The target was a cupin domain-containing protein from Pseudoclavibacter alba.

Target sequence: MMILTKHETLGTDKSGVRMQLIADASQTGGTATLQRVFLASNEPGASPHVHAYSFEAFFLQNGSMFFLEGECINEVRAGDVVLVPPGVHHAFAAGPCGAEANIVLTPGVERFDYFRLLAEVMEGRRPVGQLKEAGYIYDNVLVESANWEHFLLDHAITGERTEQM

Starting nanobody, numbered sequentially along the chain: QVKLEESGGGSVQAGGSLRLSCAASGHSFEDAIMGWFRQVPGKEREGVARITVKRDITWYADSVRDRFTISQDNAKNTVYLQMNSLKLEDTAIYYCTLRQGLGEAWAFGSAVWGQGTQVTVSS

All structures and judgements of binding below came from computation, and none from experiment.

## Candidate 1

Replacing F with V at position 29 (CDR1) and F with Y at 108 (CDR3) was predicted to destabilize the complex relative to the starting design, the initial reference. The smaller V29 lost the hold of F29 on target V128. Y108 kept target L10, L118 and M122 and reached V17, but left G11 and A119. Its hydroxyl may have suited this nonpolar patch poorly.

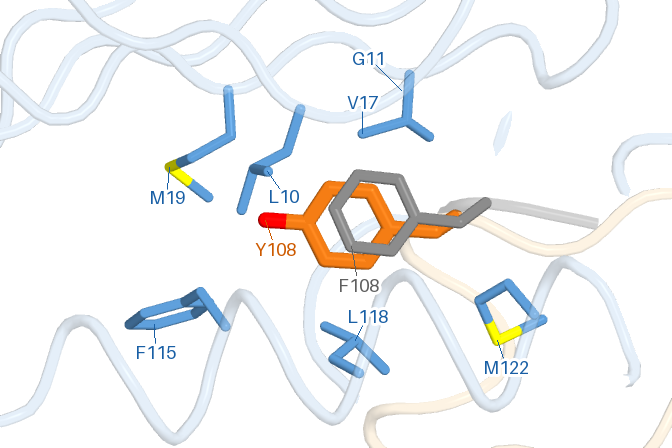
F to Y at 108 near target L10, V17, L118 and M122, with the old side chain gray, the new one orange and target residues blue. Dashes in these pictures mark polar contacts in a single prediction; some don't hold up in repeat predictions, and the text doesn't count them.

## Candidate 2

With F to I at position 29, T to S at 52 (CDR2), G to I at 101 and E to G at 104, the modelled interface deteriorated. Target V128 again lost its partner. S52, lacking the threonine methyl, kept the hydrogen bond to target E149 but not the packing against L153. I101 only grazed the target, and G104 made no lasting contact.

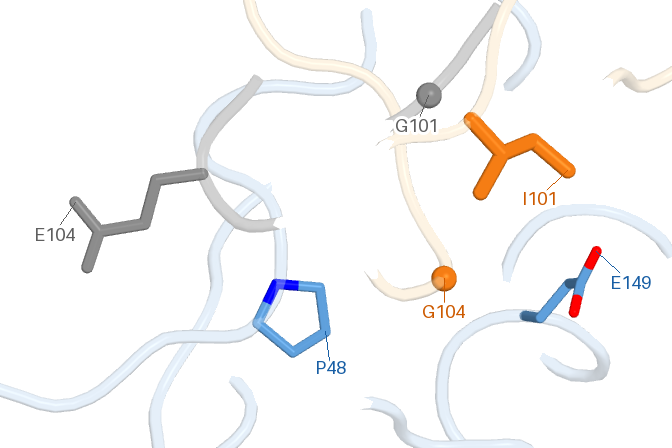
E to G at 104 and G to I at 101 near target P48 and E149, with the old binder superimposed on the new pose.

## Candidate 3

T to S at position 52 and R to S at 55 were together predicted to destabilize the complex. Both serines hydrogen-bonded to target E149, but neither packed against the target, and the salt bridges from R55 to target E144 and E149 disappeared. Hydrogen bonds alone were apparently a poor substitute on this acidic surface.

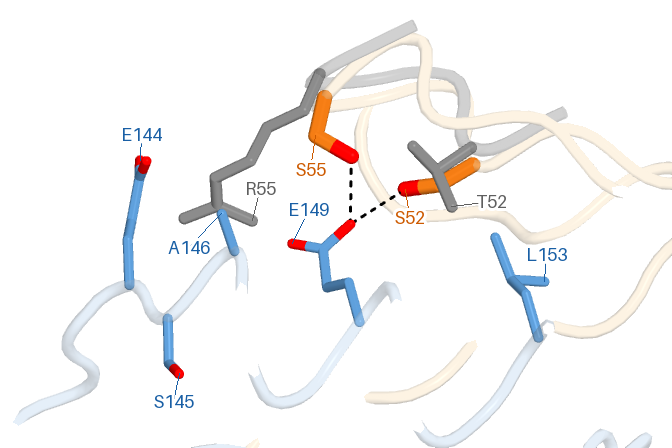
R to S at 55 and T to S at 52 beside target E144, A146, E149 and L153.

## Candidate 4

Four replacements, F to H at position 29, K to W at 54, L to Y at 102 and W to S at 106, made the modelled interface deteriorate sharply. F29 had rested on target V128 and K54 had paired with target E144, whereas L102 and W106 had been marginal. No reliable pose emerged, leaving the cause unresolved.

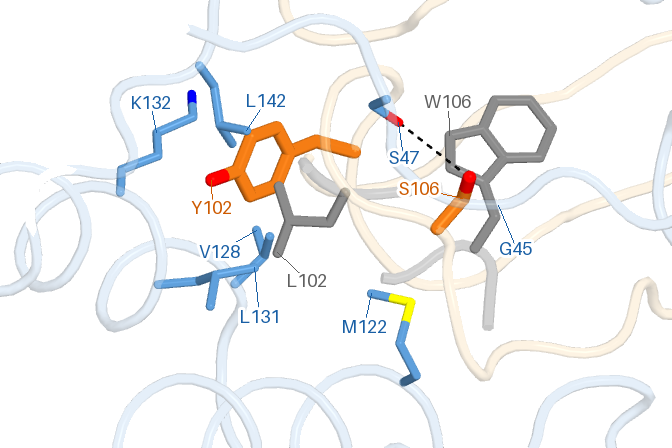
W to S at 106 and L to Y at 102, with target G45, S47, M122 and V128.

## Candidate 5

T to Y at position 52 and R to N at 99 (CDR3) were predicted to destabilize the complex greatly. The pose was uncertain, but neutral asparagine could not reproduce the salt bridge from R99 to target E43. Tyrosine may also have been too bulky where T52 had met target E149 and L153.

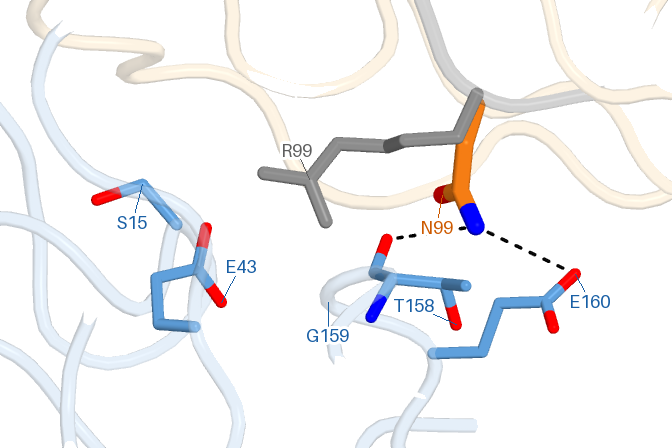
R to N at 99 near target E43, G159 and E160.

## Candidate 6

The modelled interface was essentially unchanged by I to Y at position 57 and L to T at 102, and the reference was retained. Y57 covered target A146, E149 and H150 as isoleucine had, though not L153, suggesting room for a ring along this helix. Position 102 remained peripheral, brushing target L152 instead of S47.

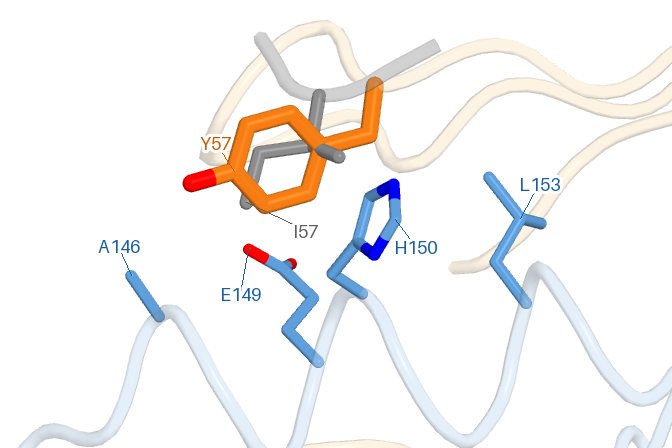
I to Y at 57 against target A146, E149, H150 and L153.

## Candidate 7

After F to I at position 29 and W to T at 59, the modelled interface deteriorated severely. The original rings had lain against target V128 and L153, respectively. Smaller side chains plausibly left these hydrophobic residues uncovered, although no dependable pose was available to confirm it.

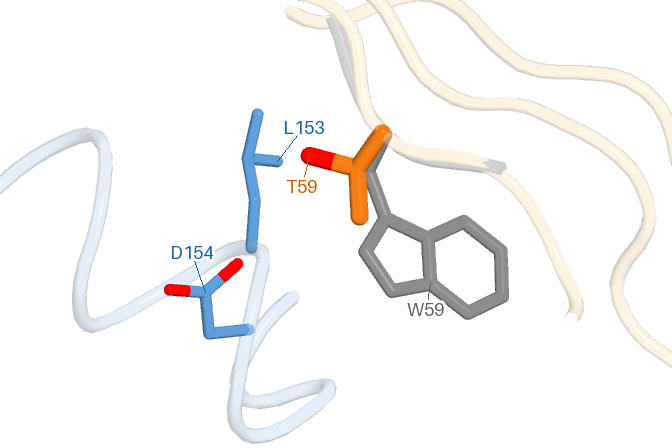
W to T at 59 near target L153 and D154, with the candidate superimposed on the earlier pose.

## Candidate 8

A large destabilization was predicted for K to S at position 54 with R to N at 55. The binder could not be placed reliably. Both original residues had formed salt bridges to target E144, and R55 also to E149, so removing their positive charges probably left these acids uncompensated.

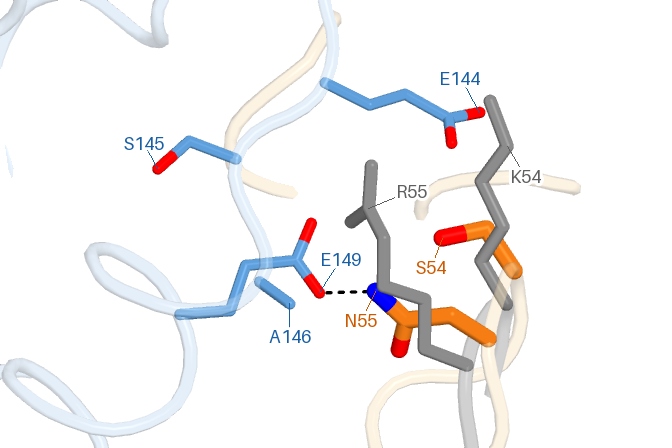
R to N at 55 and K to S at 54 near target E144 and E149.

## Candidate 9

R to L at position 99 and A to K at 105 were predicted to destabilize the complex severely, and yielded no trustworthy pose. Leucine could supply neither the charge facing target E43 nor the side-chain hydrogen bond to the G159 backbone. Lysine may have crowded the spot where A105 had skimmed target G45 and L118.

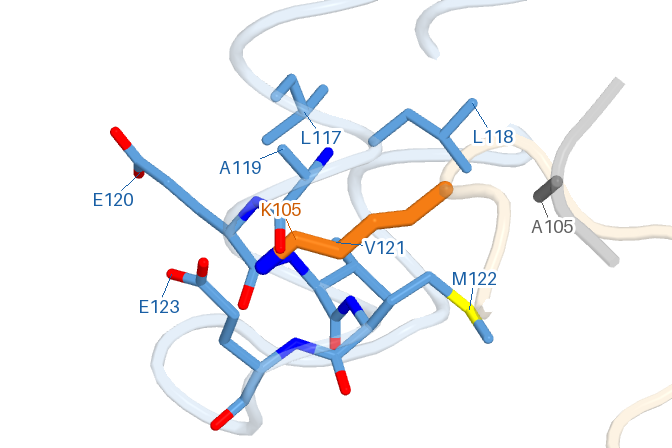
A to K at 105 near target L118 and M122, with the candidate superimposed on the earlier pose.

## Candidate 10

This candidate combined R to S at position 50, I to S at 57, W to R at 59 and E to N at 104, and its modelled interface deteriorated greatly. R50, I57 and W59 had all packed against target L153, and R50 had paired with target E160, while E104 had made only glancing contacts. Disrupting that CDR2 cluster was a plausible cause, but the pose was too uncertain to tell.

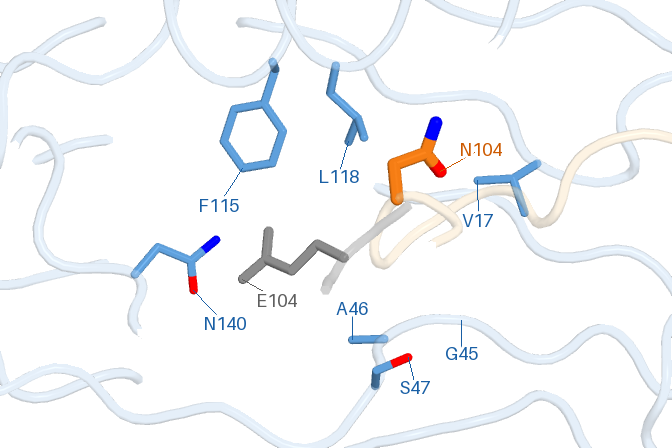
E to N at 104 near target A46, S47 and L118, with the candidate superimposed on the earlier pose.

## Candidate 11

R to K at position 99, A to G at 105, A to P at 107 and S to G at 110 were predicted to stabilize the complex, and this candidate became the reference. K99 preserved the salt bridge to target E43, hydrogen-bonded to the S15 backbone and packed on P44. G105 formed backbone hydrogen bonds with target S47, and P107 settled against target V17, P44 and G45, where alanine had only brushed the surface. G110 gave up a hydrogen bond to the target K14 backbone. Flexible glycine and rigid proline may together have shaped CDR3 for a closer fit.

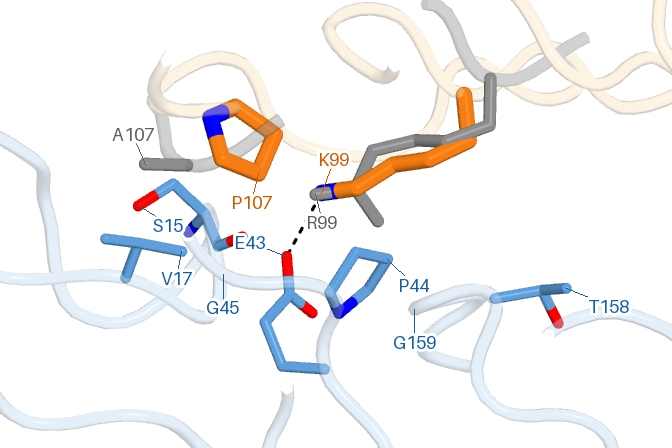
R to K at 99 and A to P at 107, with target S15, V17, E43, P44 and G45.

## Candidate 12

With D to Y at position 31 and E to G at 104, the modelled interface improved, and both were carried into a new reference. Unlike aspartate, Y31 packed against target V128, from which binder H27 withdrew. G104 exchanged the glutamate's packing on target M122 for a backbone hydrogen bond to S47. It had made no such bond in candidate 2, so its role probably depended on the surrounding loop.

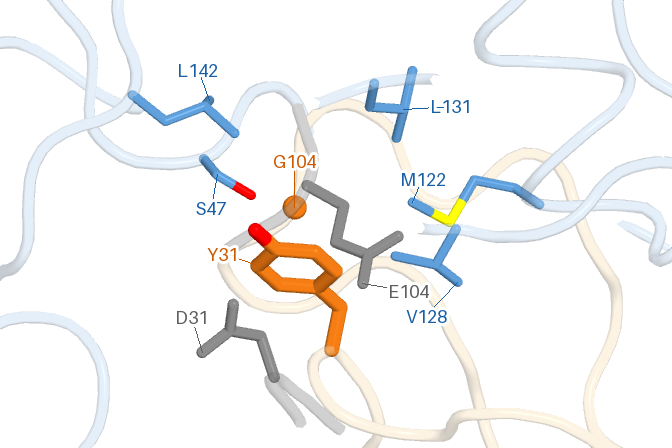
E to G at 104 and D to Y at 31 near target S47, M122 and V128.

## Candidate 13

Q to V at position 100 and L to V at 102 were predicted to stabilize the complex, and the reference was updated again. Both original residues had touched the target only lightly. V100 now packed on target M122, joined by binder Y31, and V102 on target P44. These compact nonpolar contacts apparently outweighed the loss of the salt bridge between binder K54 and target E144.

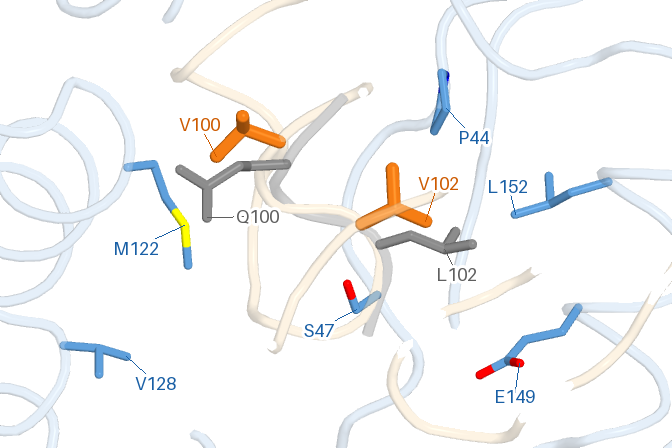
L to V at 102 and Q to V at 100, with target P44, S47 and M122.

## Candidate 14

The modelled interface deteriorated sharply with Y to F at position 31 and R to G at 55. F31 moved from target M122 and V128 to L142. Glycine surrendered the arginine's salt bridge to target E144 and its packing along A146 and E149. As in candidates 3 and 8, removing R55 accompanied a decline, though never in isolation.

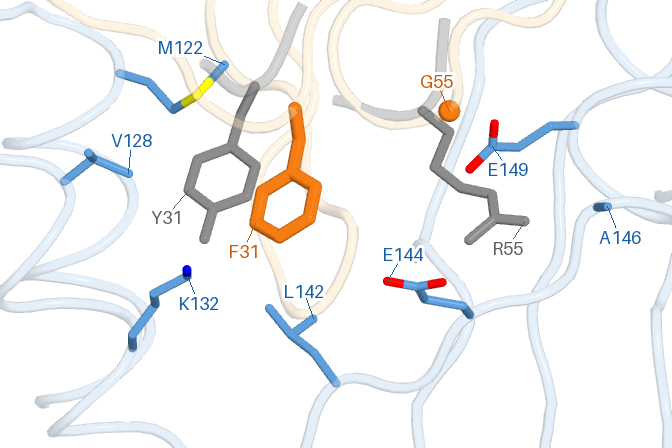
R to G at 55 and Y to F at 31, with target M122, V128, L142, E144 and E149.

## Candidate 15

S to N at position 28 and P to R at 107 were predicted to destabilize the complex substantially. N28 loosened the serine's contact with target V128. R107 kept target P44, reached M122 and hydrogen-bonded to S47, but left V17, while binder Y31 and V102 lost their packing. Salt bridges gained elsewhere did not compensate, suggesting that the nonpolar fit mattered more.

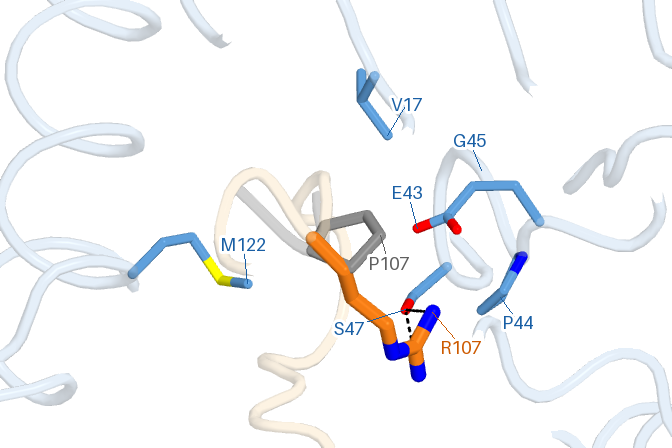
P to R at 107 among target V17, P44, S47 and M122.

## Candidate 16

With T to S at position 52, G to T at 104, G to Y at 105 and A to P at 111, the modelled interface deteriorated greatly. S52 again shed packing on target E149 and L153. T104 and Y105 still hydrogen-bonded to target S47, but the backbone-to-backbone bond of G105 vanished, perhaps because a side chain hindered close approach. New packing of Y105 on target L118 and P111 on target E160 did not offset the losses.

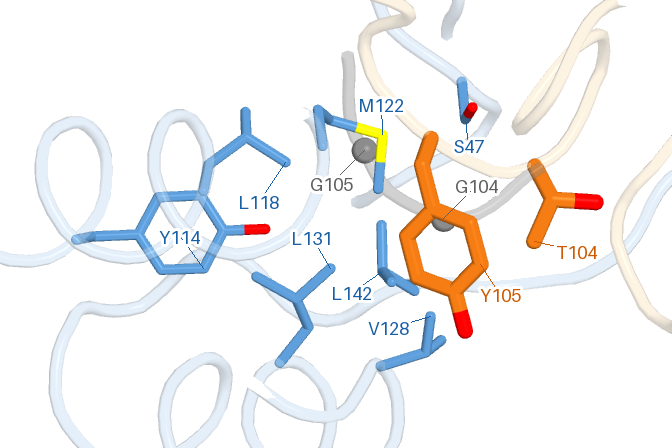
G to Y at 105 and G to T at 104 near target S47, Y114 and L118.

## Candidate 17

S to A at position 28, R to Y at 50, G to R at 105 and G to D at 110 were predicted to destabilize the complex severely. No credible pose was obtained. S28 had contacted target V128, and G110 had been peripheral. Tyrosine could not replace the salt bridge from R50 to target E160, and arginine may have obstructed the approach of position 105 to target S47.

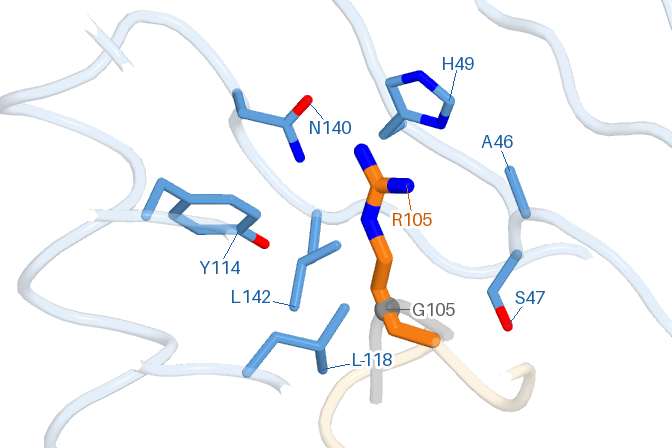
G to R at 105 near target A46, S47, Y114 and L118.

## The final design and the target's preferences

Candidate 13 was the best overall, combining its replacements with those of candidates 11 and 12. Its modelled interface was confidently placed and greatly improved over the start.

Final sequence: QVKLEESGGGSVQAGGSLRLSCAASGHSFEYAIMGWFRQVPGKEREGVARITVKRDITWYADSVRDRFTISQDNAKNTVYLQMNSLKLEDTAIYYCTLKVGVGGGWPFGGAVWGQGTQVTVSS

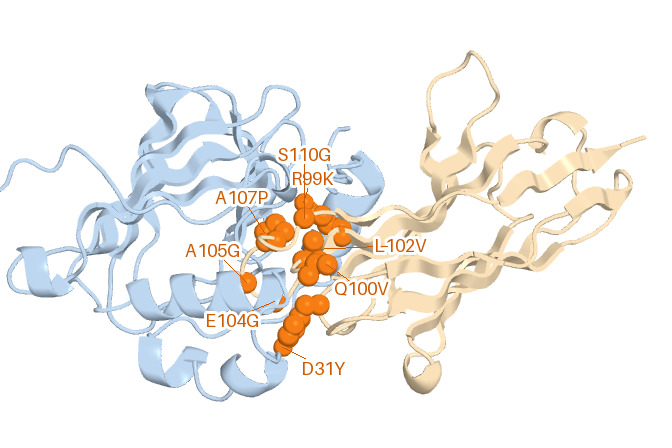
The final complex, with the target pale blue, the binder pale orange and side chains differing from the start as orange spheres.

Because replacements always came in groups, individual preferences remained inferences. The predictions favored a CDR3 with glycines at 103 to 105, whose backbone bonded to target S47, and compact nonpolar residues, V100, V102 and P107, against target M122, P44 and V17. Binder W106, marginal at the start, ended up nestled among target V17, M19, V37, F92, F115 and L118, with binder F108 alongside on target L10, L118 and A119. In CDR1, Y31 covered target M122 and V128.

The predictions also favored positive side chains facing the target's acids: binder K99 at E43, R50 at E160 and R55 at E144. Along the target helix bearing E149 and L153, they favored a threonine at 52 for both hydrogen bonding and packing, with hydrophobic bulk at 33, 57 and 59. The changes to avoid, on this computed evidence, were neutralizing those three charges, shrinking T52 or W59, enlarging position 105 and exchanging P107 for a long charged residue.